User: The target is a GRAM domain protein from Kurthia: MENTTSISTHLHAFLNKNERVQVQLVGNFAYVHAETKGTLFATNERICFYAHDDSAFLTFDYYEIDAVILHPDEVIFYNQGERHILSDIEQGNVEEFNQFVIDRMQIKS

The starting nanobody, numbered sequentially along its chain: QVQLQESGGGLVQAGGSLKLSCTASGLTFSTYNMGWFRQIARKKREFVASILAIGGKTNYLDSVKGRFIISRDDAKNTLYLQMNSLKPEDTAVYYCAALPGRNWFRGDEFYDYWGQGTQVTVSS

Co-folded model of the target and the binder:
């Protein structure tokens, strides 16, 4: 079982003032040459990924997201032409996450 | 041409302090996440500390947390590492490194630019 206090502490280190996590998922995120377990957050400002081994913190502004591809078991989105996938999701609701992101993308313009 | 130049290394007794500096040229310093790495001969470089370009948030290797303080002065294009309560196991060559973009990574393979290194030796 994951310690929410630990995630909240690390999240504070990377979040902007008044930035709040609204929805999150735990799973495997592919980036560069690796896959790593972590938490994918949607905040009031952006999508973030925090690797649980403290190896990475990635950020994706809603304005820069090109597309969200609906999938029942994975989160798939494109950012500046690059495809990003969160797979093997252990916690969180994929549909809720996708809906939140899509809603935020619609107000970016 | 991007250049990073470390200074401030030297010999110090255990329990002592040193302050490292890294001056940068040829890049827009304020847009880079900056980091310190260290290396003992024939070993892989080890992450020590980083400071983000936006917001100035810091990360530390667990073994130095509370003893080392990373900081930056964007007006002077300079990165600092204040090293307190030094231990013999802190002996290493310390490197300044620059990571472009808004993403942060612990791995040295993601850093584009590197200094030449400055030796820190902590005697017992």
């Amino acid at each position: 079982m994951e310690n929410t206090t630990s995630i909240s502490t690390h999240l504070h280190a990377f979040l902007n003032k008044n930035e709040r996590v609204q929805v999150q998922l735990v799973g495997n995120f592919a980036y560069v040459h690796a896959e790593t377990k972590g938490t994918l957050f949607a905040t009031n400002e952006r999508i973030c990924f925090y690797a649980h081994d403290d190896s990475a913190f990635l950020t994706f502004d809603y304005y820069e997201i090109d597309a969200v591809i609906l999938h029942p078991d994975e989160v798939i989105f494109y950012n500046q032409g690059e495809r990003h996938i969160l797979s093997d999701i252990e916690q969180g609701n994929v549909e809720e996450f996708n809906q939140f992101v899509i809603d935020r993308m619609q107000i970016k313009s | 041409q991007v250049q990073l130049q470390e200074s401030g290394g030297g010999l110090v007794q255990a329990g002592g302090s040193l302050k490292l500096s890294c001056t940068a040229s040829g890049l827009t310093f304020s847009t880079y996440n900056m980091g310190w790495f260290r290396q003992i001969a024939r070993k892989k470089r080890e992450f020590v500390a980083s400071i983000l370009a936006i917001g100035g948030k810091t990360n530390y290797l667990d073994s130095v947390k509370g003893r080392f303080i990373i900081s930056r002065d964007d007006a002077k294009n300079t990165l600092y590492l204040q090293m307190n309560s030094l231990k013999p196991e802190d002996t290493a060559v310390y490197y300044c490194a620059a990571l472009p973009g808004r993403n942060w990574f612990r791995g040295d393979e993601f850093y584009d630019y590197w200094g030449q290194g400055t030796q820190v030796t902590v005697s017992s």

Reply: All structures and binding effects here are computed estimates that only experiments could confirm.

User: Is my colleague right that W104R weakens binding?

Reply: Yes, predicted binding is far weaker. The binder's Trp104, in CDR3, rests against target Phe14, Ala56 and Phe57, and forms a backbone hydrogen bond with Phe57. With arginine, no reliable binding geometry emerges. A charged side chain probably suits this nonpolar patch poorly.

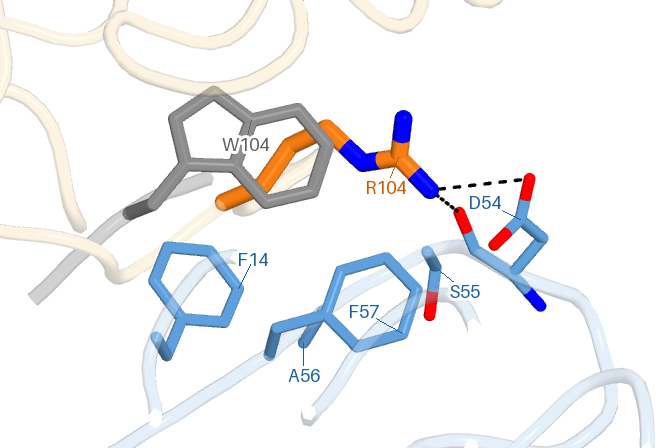
W104R near target Phe14, Ala56 and Phe57, with the old side chain gray, the new one orange and the target blue. These views use one predicted model apiece and draw its polar contacts as dashes; some don't hold up in repeat predictions, and the text doesn't count them.

User: Is the binder improved by K57M?

Reply: It appears not; predicted binding worsens. Lys57, in CDR2, only grazes target Ala13 and Leu15, and the methionine variant cannot be placed with confidence. Such light contacts don't explain the loss.

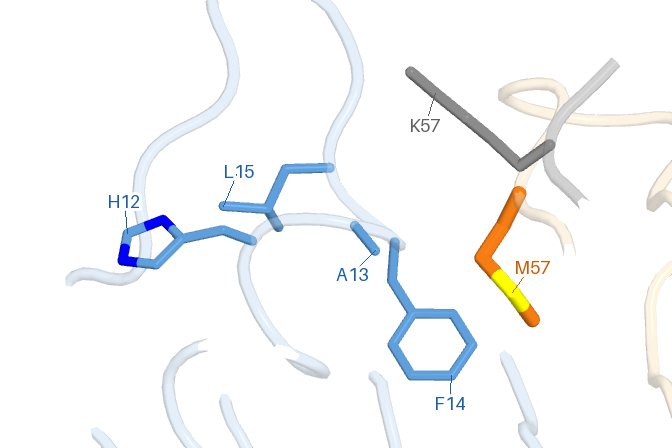
K57M near target Ala13, Phe14 and Leu15.

User: Do R102K and N103L together compromise recognition?

Reply: Yes, severely, in the prediction. In CDR3, Arg102 forms salt bridges with target Asp61 and Glu64, while Asn103 lies against target Leu58 and hydrogen-bonds to the Thr59 backbone. The variant's placement is uncertain, and either mutation could be responsible.

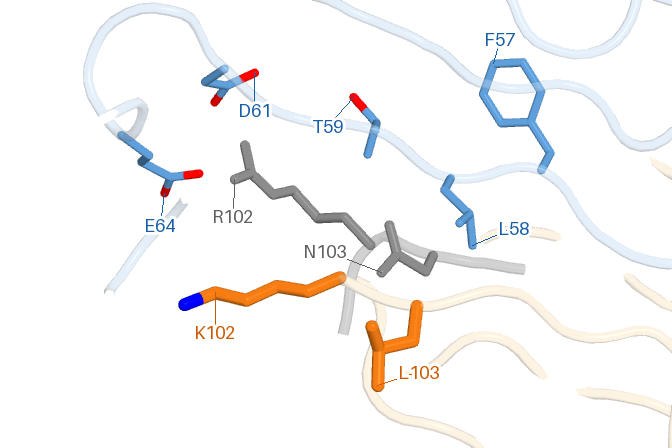
R102K and N103L, laid onto the earlier pose, near target Leu58, Thr59, Asp61 and Glu64.

User: Could R102K alone cost the binder some grip?

Reply: No, the predicted grip tightens, and this candidate becomes the working design. Lysine keeps both salt bridges and arginine's packing against target Thr59, so the contacts don't explain the gain. The result points to N103L as the earlier problem, perhaps because leucine's side chain cannot hydrogen-bond.

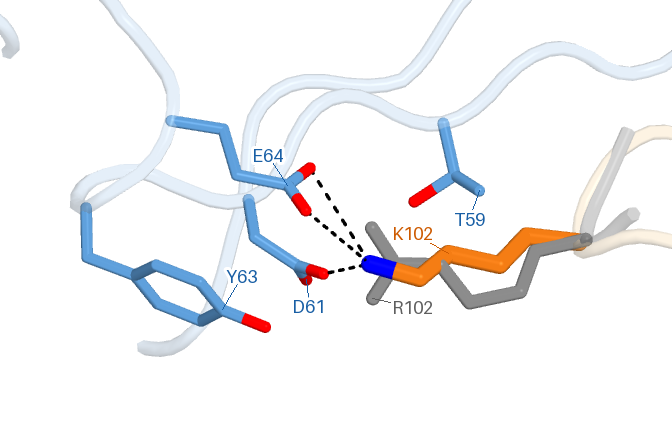
R102K near target Thr59, Asp61 and Glu64.

User: With K57G and F105Y, would the binder hold on more firmly?

Reply: Yes, a firmer hold is predicted, and both carry forward. Lys57 had come to rest against target Ala13 and Phe14; glycine just brushes Ala13. In CDR3, Tyr105 keeps phenylalanine's contacts with target Tyr31, Ala56 and Leu58. Less crowding or the added hydroxyl might help, but their effects can't be separated.

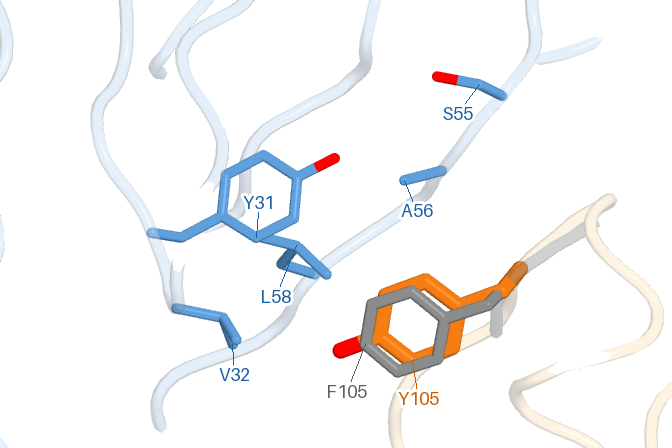
F105Y near target Tyr31, Ala56 and Leu58.

User: My colleague expects poorer binding from T58V, N59S and W104R combined. Is that so?

Reply: Yes, far poorer by prediction, with no dependable pose. In the working design's CDR2, Thr58 skims target Ala13 and Asn59 sits against target Phe14. Replacing Trp104 with arginine was damaging alone and may suffice here, so we learn little about the other two.

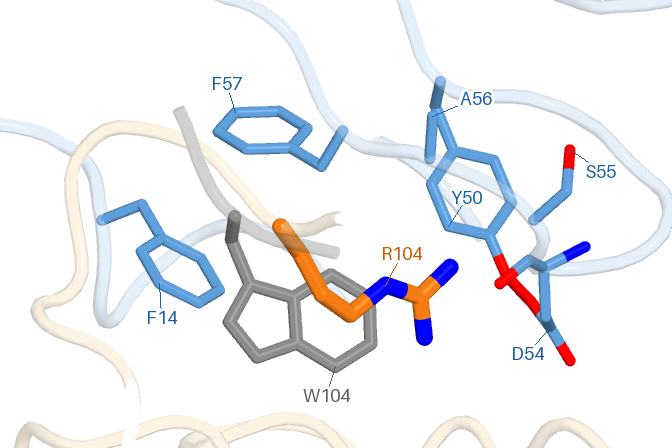
W104R near target Phe14, Ala56 and Phe57.

User: Do I54Y, G55S and G107D improve the binder?

Reply: It appears so; predicted binding strengthens, and all three join the working design. In CDR2, Tyr54 gives up isoleucine's faint contact with target Asn16, while Ser55 gains light contacts with target Ala13, Leu15 and Asn16. CDR3 position 107 has no lasting contact either way. These small shifts don't show which mutation helps.

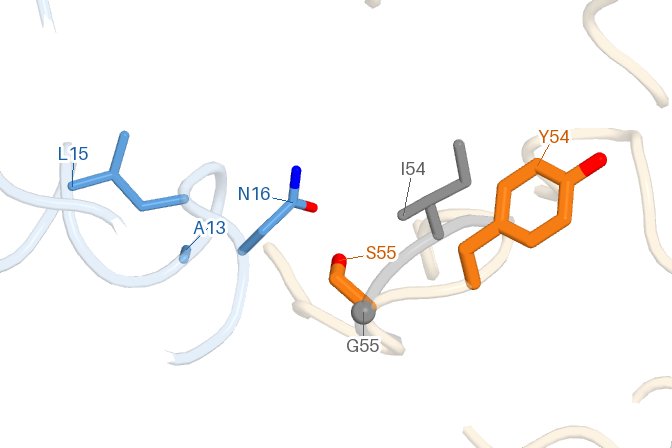
G55S and I54Y near target Ala13, Leu15 and Asn16.

User: Does W104F compromise recognition?

Reply: Yes, predicted recognition suffers greatly. Phenylalanine keeps the backbone hydrogen bond and the packing on target Phe14, Ala56 and Phe57, but loses tryptophan's contact with target Asp54, which the binder's Arg106 picks up. The binder's Lys102 also loses its salt bridge to target Glu64. Aromatic character seems insufficient; the larger indole may be needed to seat the loop.

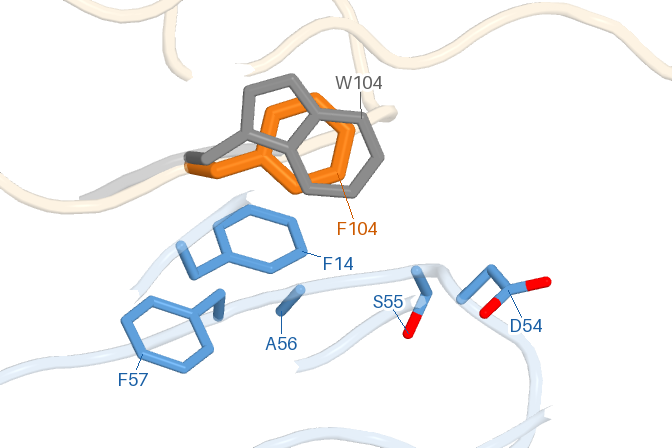
W104F near target Phe14, Asp54, Ala56 and Phe57.

User: Could Y54H loosen the grip?

Reply: No, the predicted grip stays about as before. Neither ring makes lasting contact with the target from this CDR2 position. The working design keeps tyrosine.

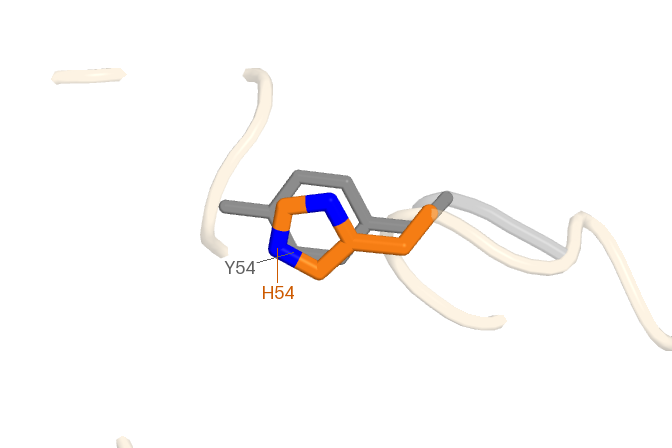
Y54H, with no target residue close enough to draw.

User: Would N103F with F110D give a firmer hold?

Reply: No, the expected hold is much weaker, and the pose is unresolved. Phenylalanine cannot offer Asn103's side-chain hydrogen bonding near target Thr59. Aspartate puts a charge where Phe110, in CDR3, covered the target's nonpolar Val32. Either could hurt.

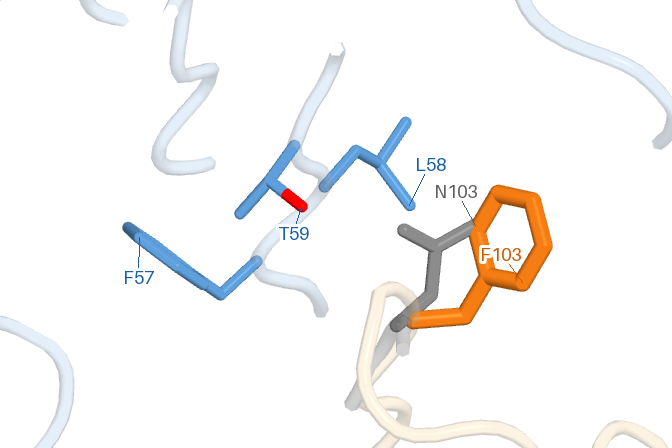
N103F near target Phe57, Leu58 and Thr59.

User: Is it true, as my colleague thinks, that G57Y, Y105D and F110I weaken binding?

Reply: Yes, the predicted loss is large, and no trustworthy complex forms. The candidate adds bulk beside target Ala13, swaps the ring on target Tyr31, Ala56 and Leu58 for a charge, and removes the ring on target Val32. No single cause can be picked out.

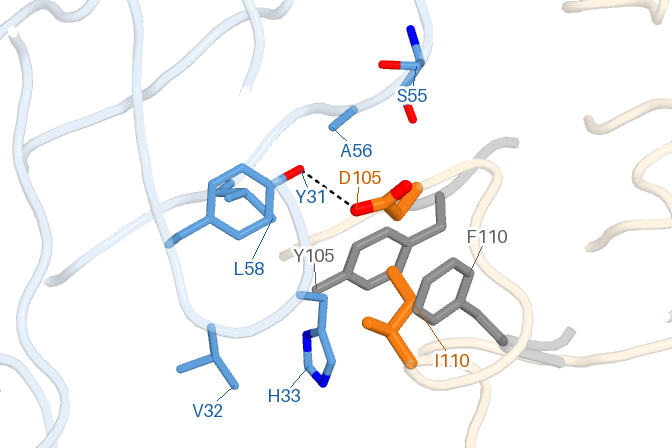
Y105D and F110I near target Tyr31, Val32, Ala56 and Leu58.

User: Is T31D an improvement?

Reply: It appears not; predicted binding hardly changes. This CDR1 position has no consistent target contact with either residue, so the new charge presumably finds no partner. It isn't kept.

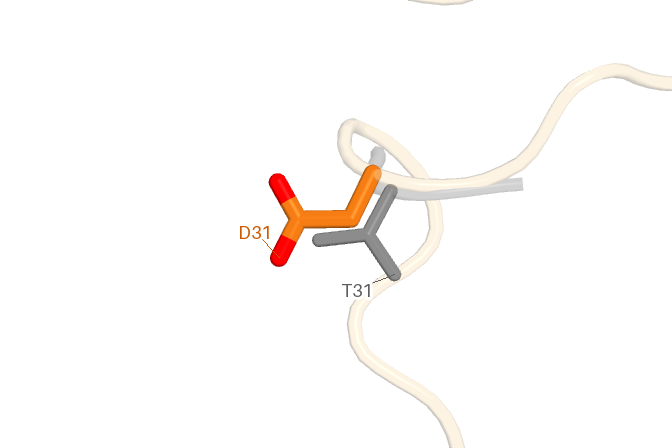
T31D, with no target residue in drawing range.

User: Does K102P impair recognition?

Reply: Yes, predicted recognition declines. Proline still lies against target Thr59, but both salt bridges, to target Asp61 and Glu64, disappear. Since arginine and lysine each make them, positive charge probably matters here, though proline may also constrain the loop.

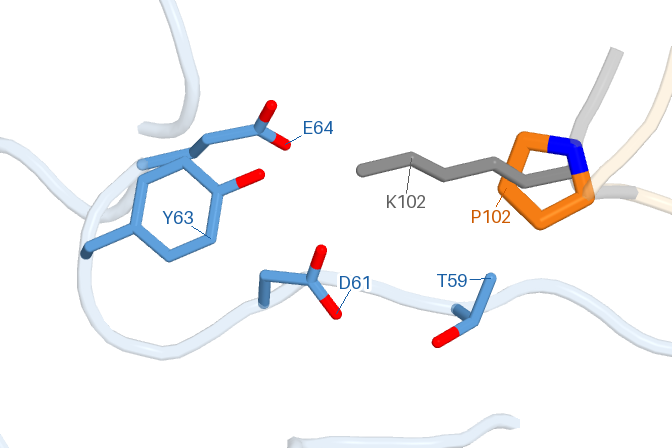
K102P near target Thr59, Asp61 and Glu64.

User: Could Y54H with Y111W cost any grip?

Reply: No, the computed grip is much the same, and neither is adopted. Neither position 54 nor CDR3 position 111 steadily touches the target, before or after. The binder's Trp104 loses its contact with target Asp54, suggesting that this contact is dispensable.

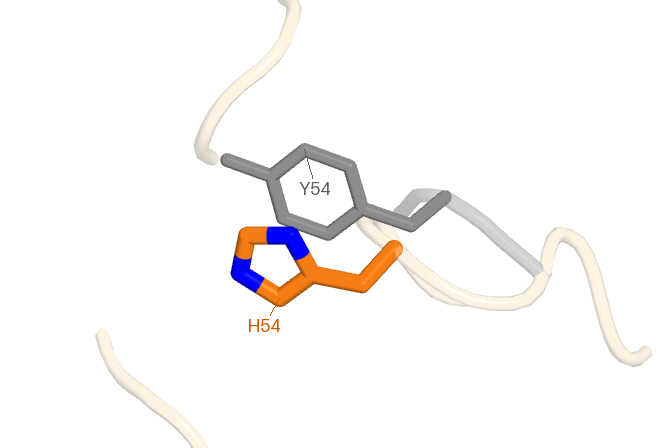
Y54H, with no target residue near enough to show.

User: Would the binder hold more firmly with N103G and Y105A?

Reply: No, far less firmly, the prediction says. Gly103 loses the hydrogen bond to target Thr59, Ala105 no longer reaches target Tyr31, and both leave target Leu58, keeping only glancing contacts nearby. The binder's Lys102 also loses its bridge to target Asp61. New contacts, including a salt bridge from binder Arg106 to target Asp54, apparently can't make up for the two lost side chains.

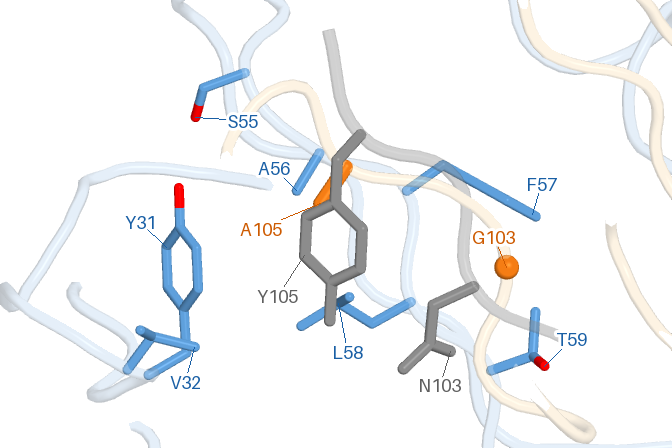
Y105A and N103G near target Tyr31, Ala56, Leu58 and Thr59.

User: My colleague suspects that G57I with W104V binds more poorly. Do you agree?

Reply: Yes, predicted binding falls sharply, and the binder finds no convincing position. Valine is probably too small to span target Phe14, Ala56 and Phe57 as tryptophan does, but isoleucine's added bulk near target Ala13 could also contribute.

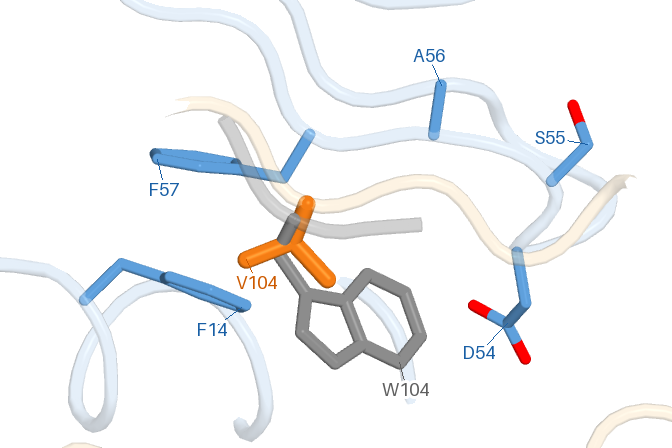
W104V near target Phe14, Ala56 and Phe57.

User: Does G57I alone improve the binder?

Reply: It appears not; predicted binding is much worse. Where glycine brushed target Ala13, isoleucine presses on target Phe14, and the pose shifts. The binder's Asn59 and Trp104 both lose Phe14, and Trp104 also stops packing on target Phe57 while gaining Ser55. The new hydrophobic contact seems to displace more valuable ones.

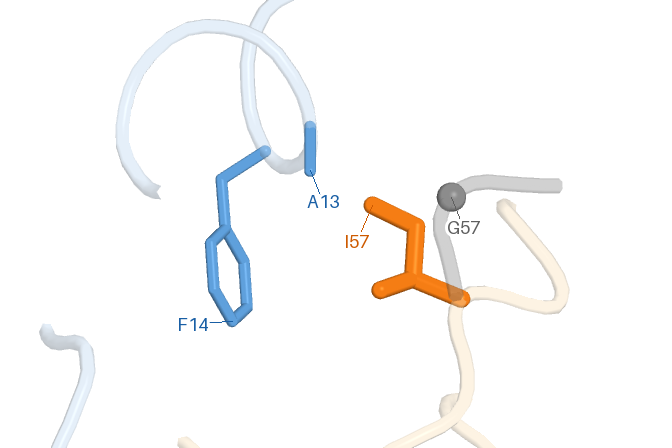
G57I near target Ala13 and Phe14.

User: Do Y54H, G101P and Y111W compromise recognition?

Reply: No, predicted recognition is essentially unaffected, and the working design stays. None of these positions, including 101 in CDR3, holds a lasting target contact with either residue. The binder's Lys102 loses its packing on target Thr59 but keeps its salt bridges, and Trp104 again lets go of target Asp54.

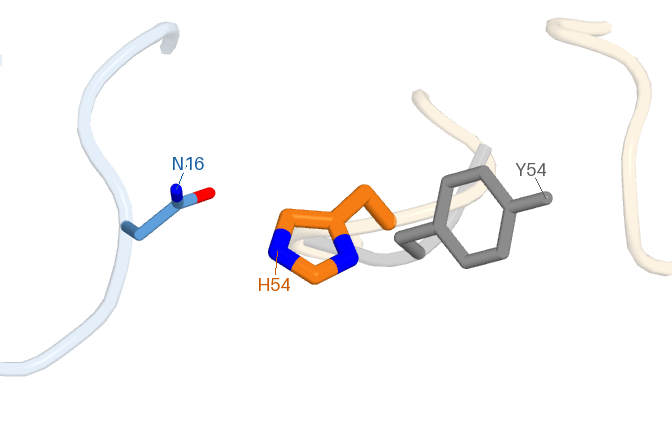
Y54H near target Asn16.

User: Could N103W, W104L and R106N loosen the grip?

Reply: Yes, the modelled grip loosens greatly, leaving no credible pose. Bulk replaces the binder's Asn103, leucine replaces its indole, and asparagine replaces Arg106, which rests on target Ser55 and shares a backbone hydrogen bond with it. The first two changes fit earlier losses, so the effect of R106N is unknown.

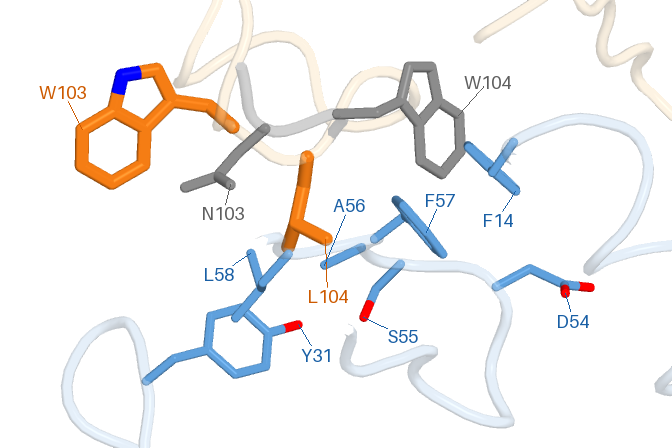
W104L and N103W, laid onto the earlier pose, near target Phe14, Phe57 and Leu58.

User: Which design is best overall, and what does this target want?

Reply: The best carries I54Y, G55S, K57G, R102K, F105Y and G107D. It has a confidently modelled interface and is predicted to bind far better than the start.

Its sequence: QVQLQESGGGLVQAGGSLKLSCTASGLTFSTYNMGWFRQIARKKREFVASILAYSGGTNYLDSVKGRFIISRDDAKNTLYLQMNSLKPEDTAVYYCAALPGKNWYRDDEFYDYWGQGTQVTVSS

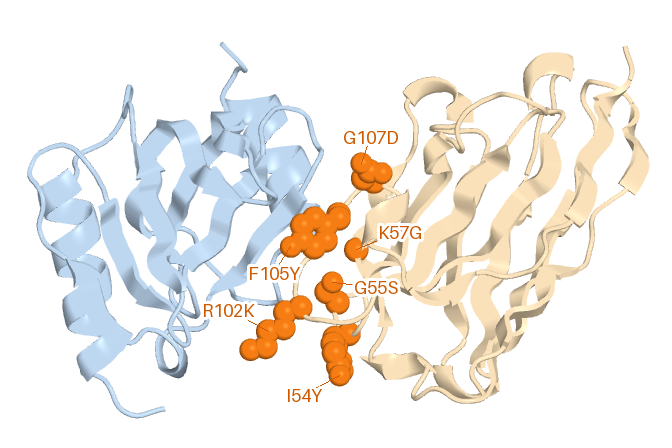
The final complex, with the target pale blue, the binder pale orange and side chains that differ from the start as orange spheres.

The predictions favor an interface carried by CDR3, lying along target residues 54 to 59. They favor tryptophan at binder position 104, against target Phe14, Ala56 and Phe57, and a positive charge at 102, preferably lysine, facing target Asp61 and Glu64. They also favor hydrogen-bonding asparagine at 103 and an aromatic ring at 105 over target Tyr31, Ala56 and Leu58, though that evidence comes from combined mutations.

The binder's Arg106 on target Ser55, Phe110 on target Val32, and Leu52 and Asn59 on target Phe14 complete the interface, but none is tested alone. Binder positions 31, 54, 101 and 111 tolerate the changes tried. The predictions argue against replacing Trp104, even with phenylalanine, removing the charge at 102, or putting a bulky hydrophobic residue at binder position 57, where the best design has glycine.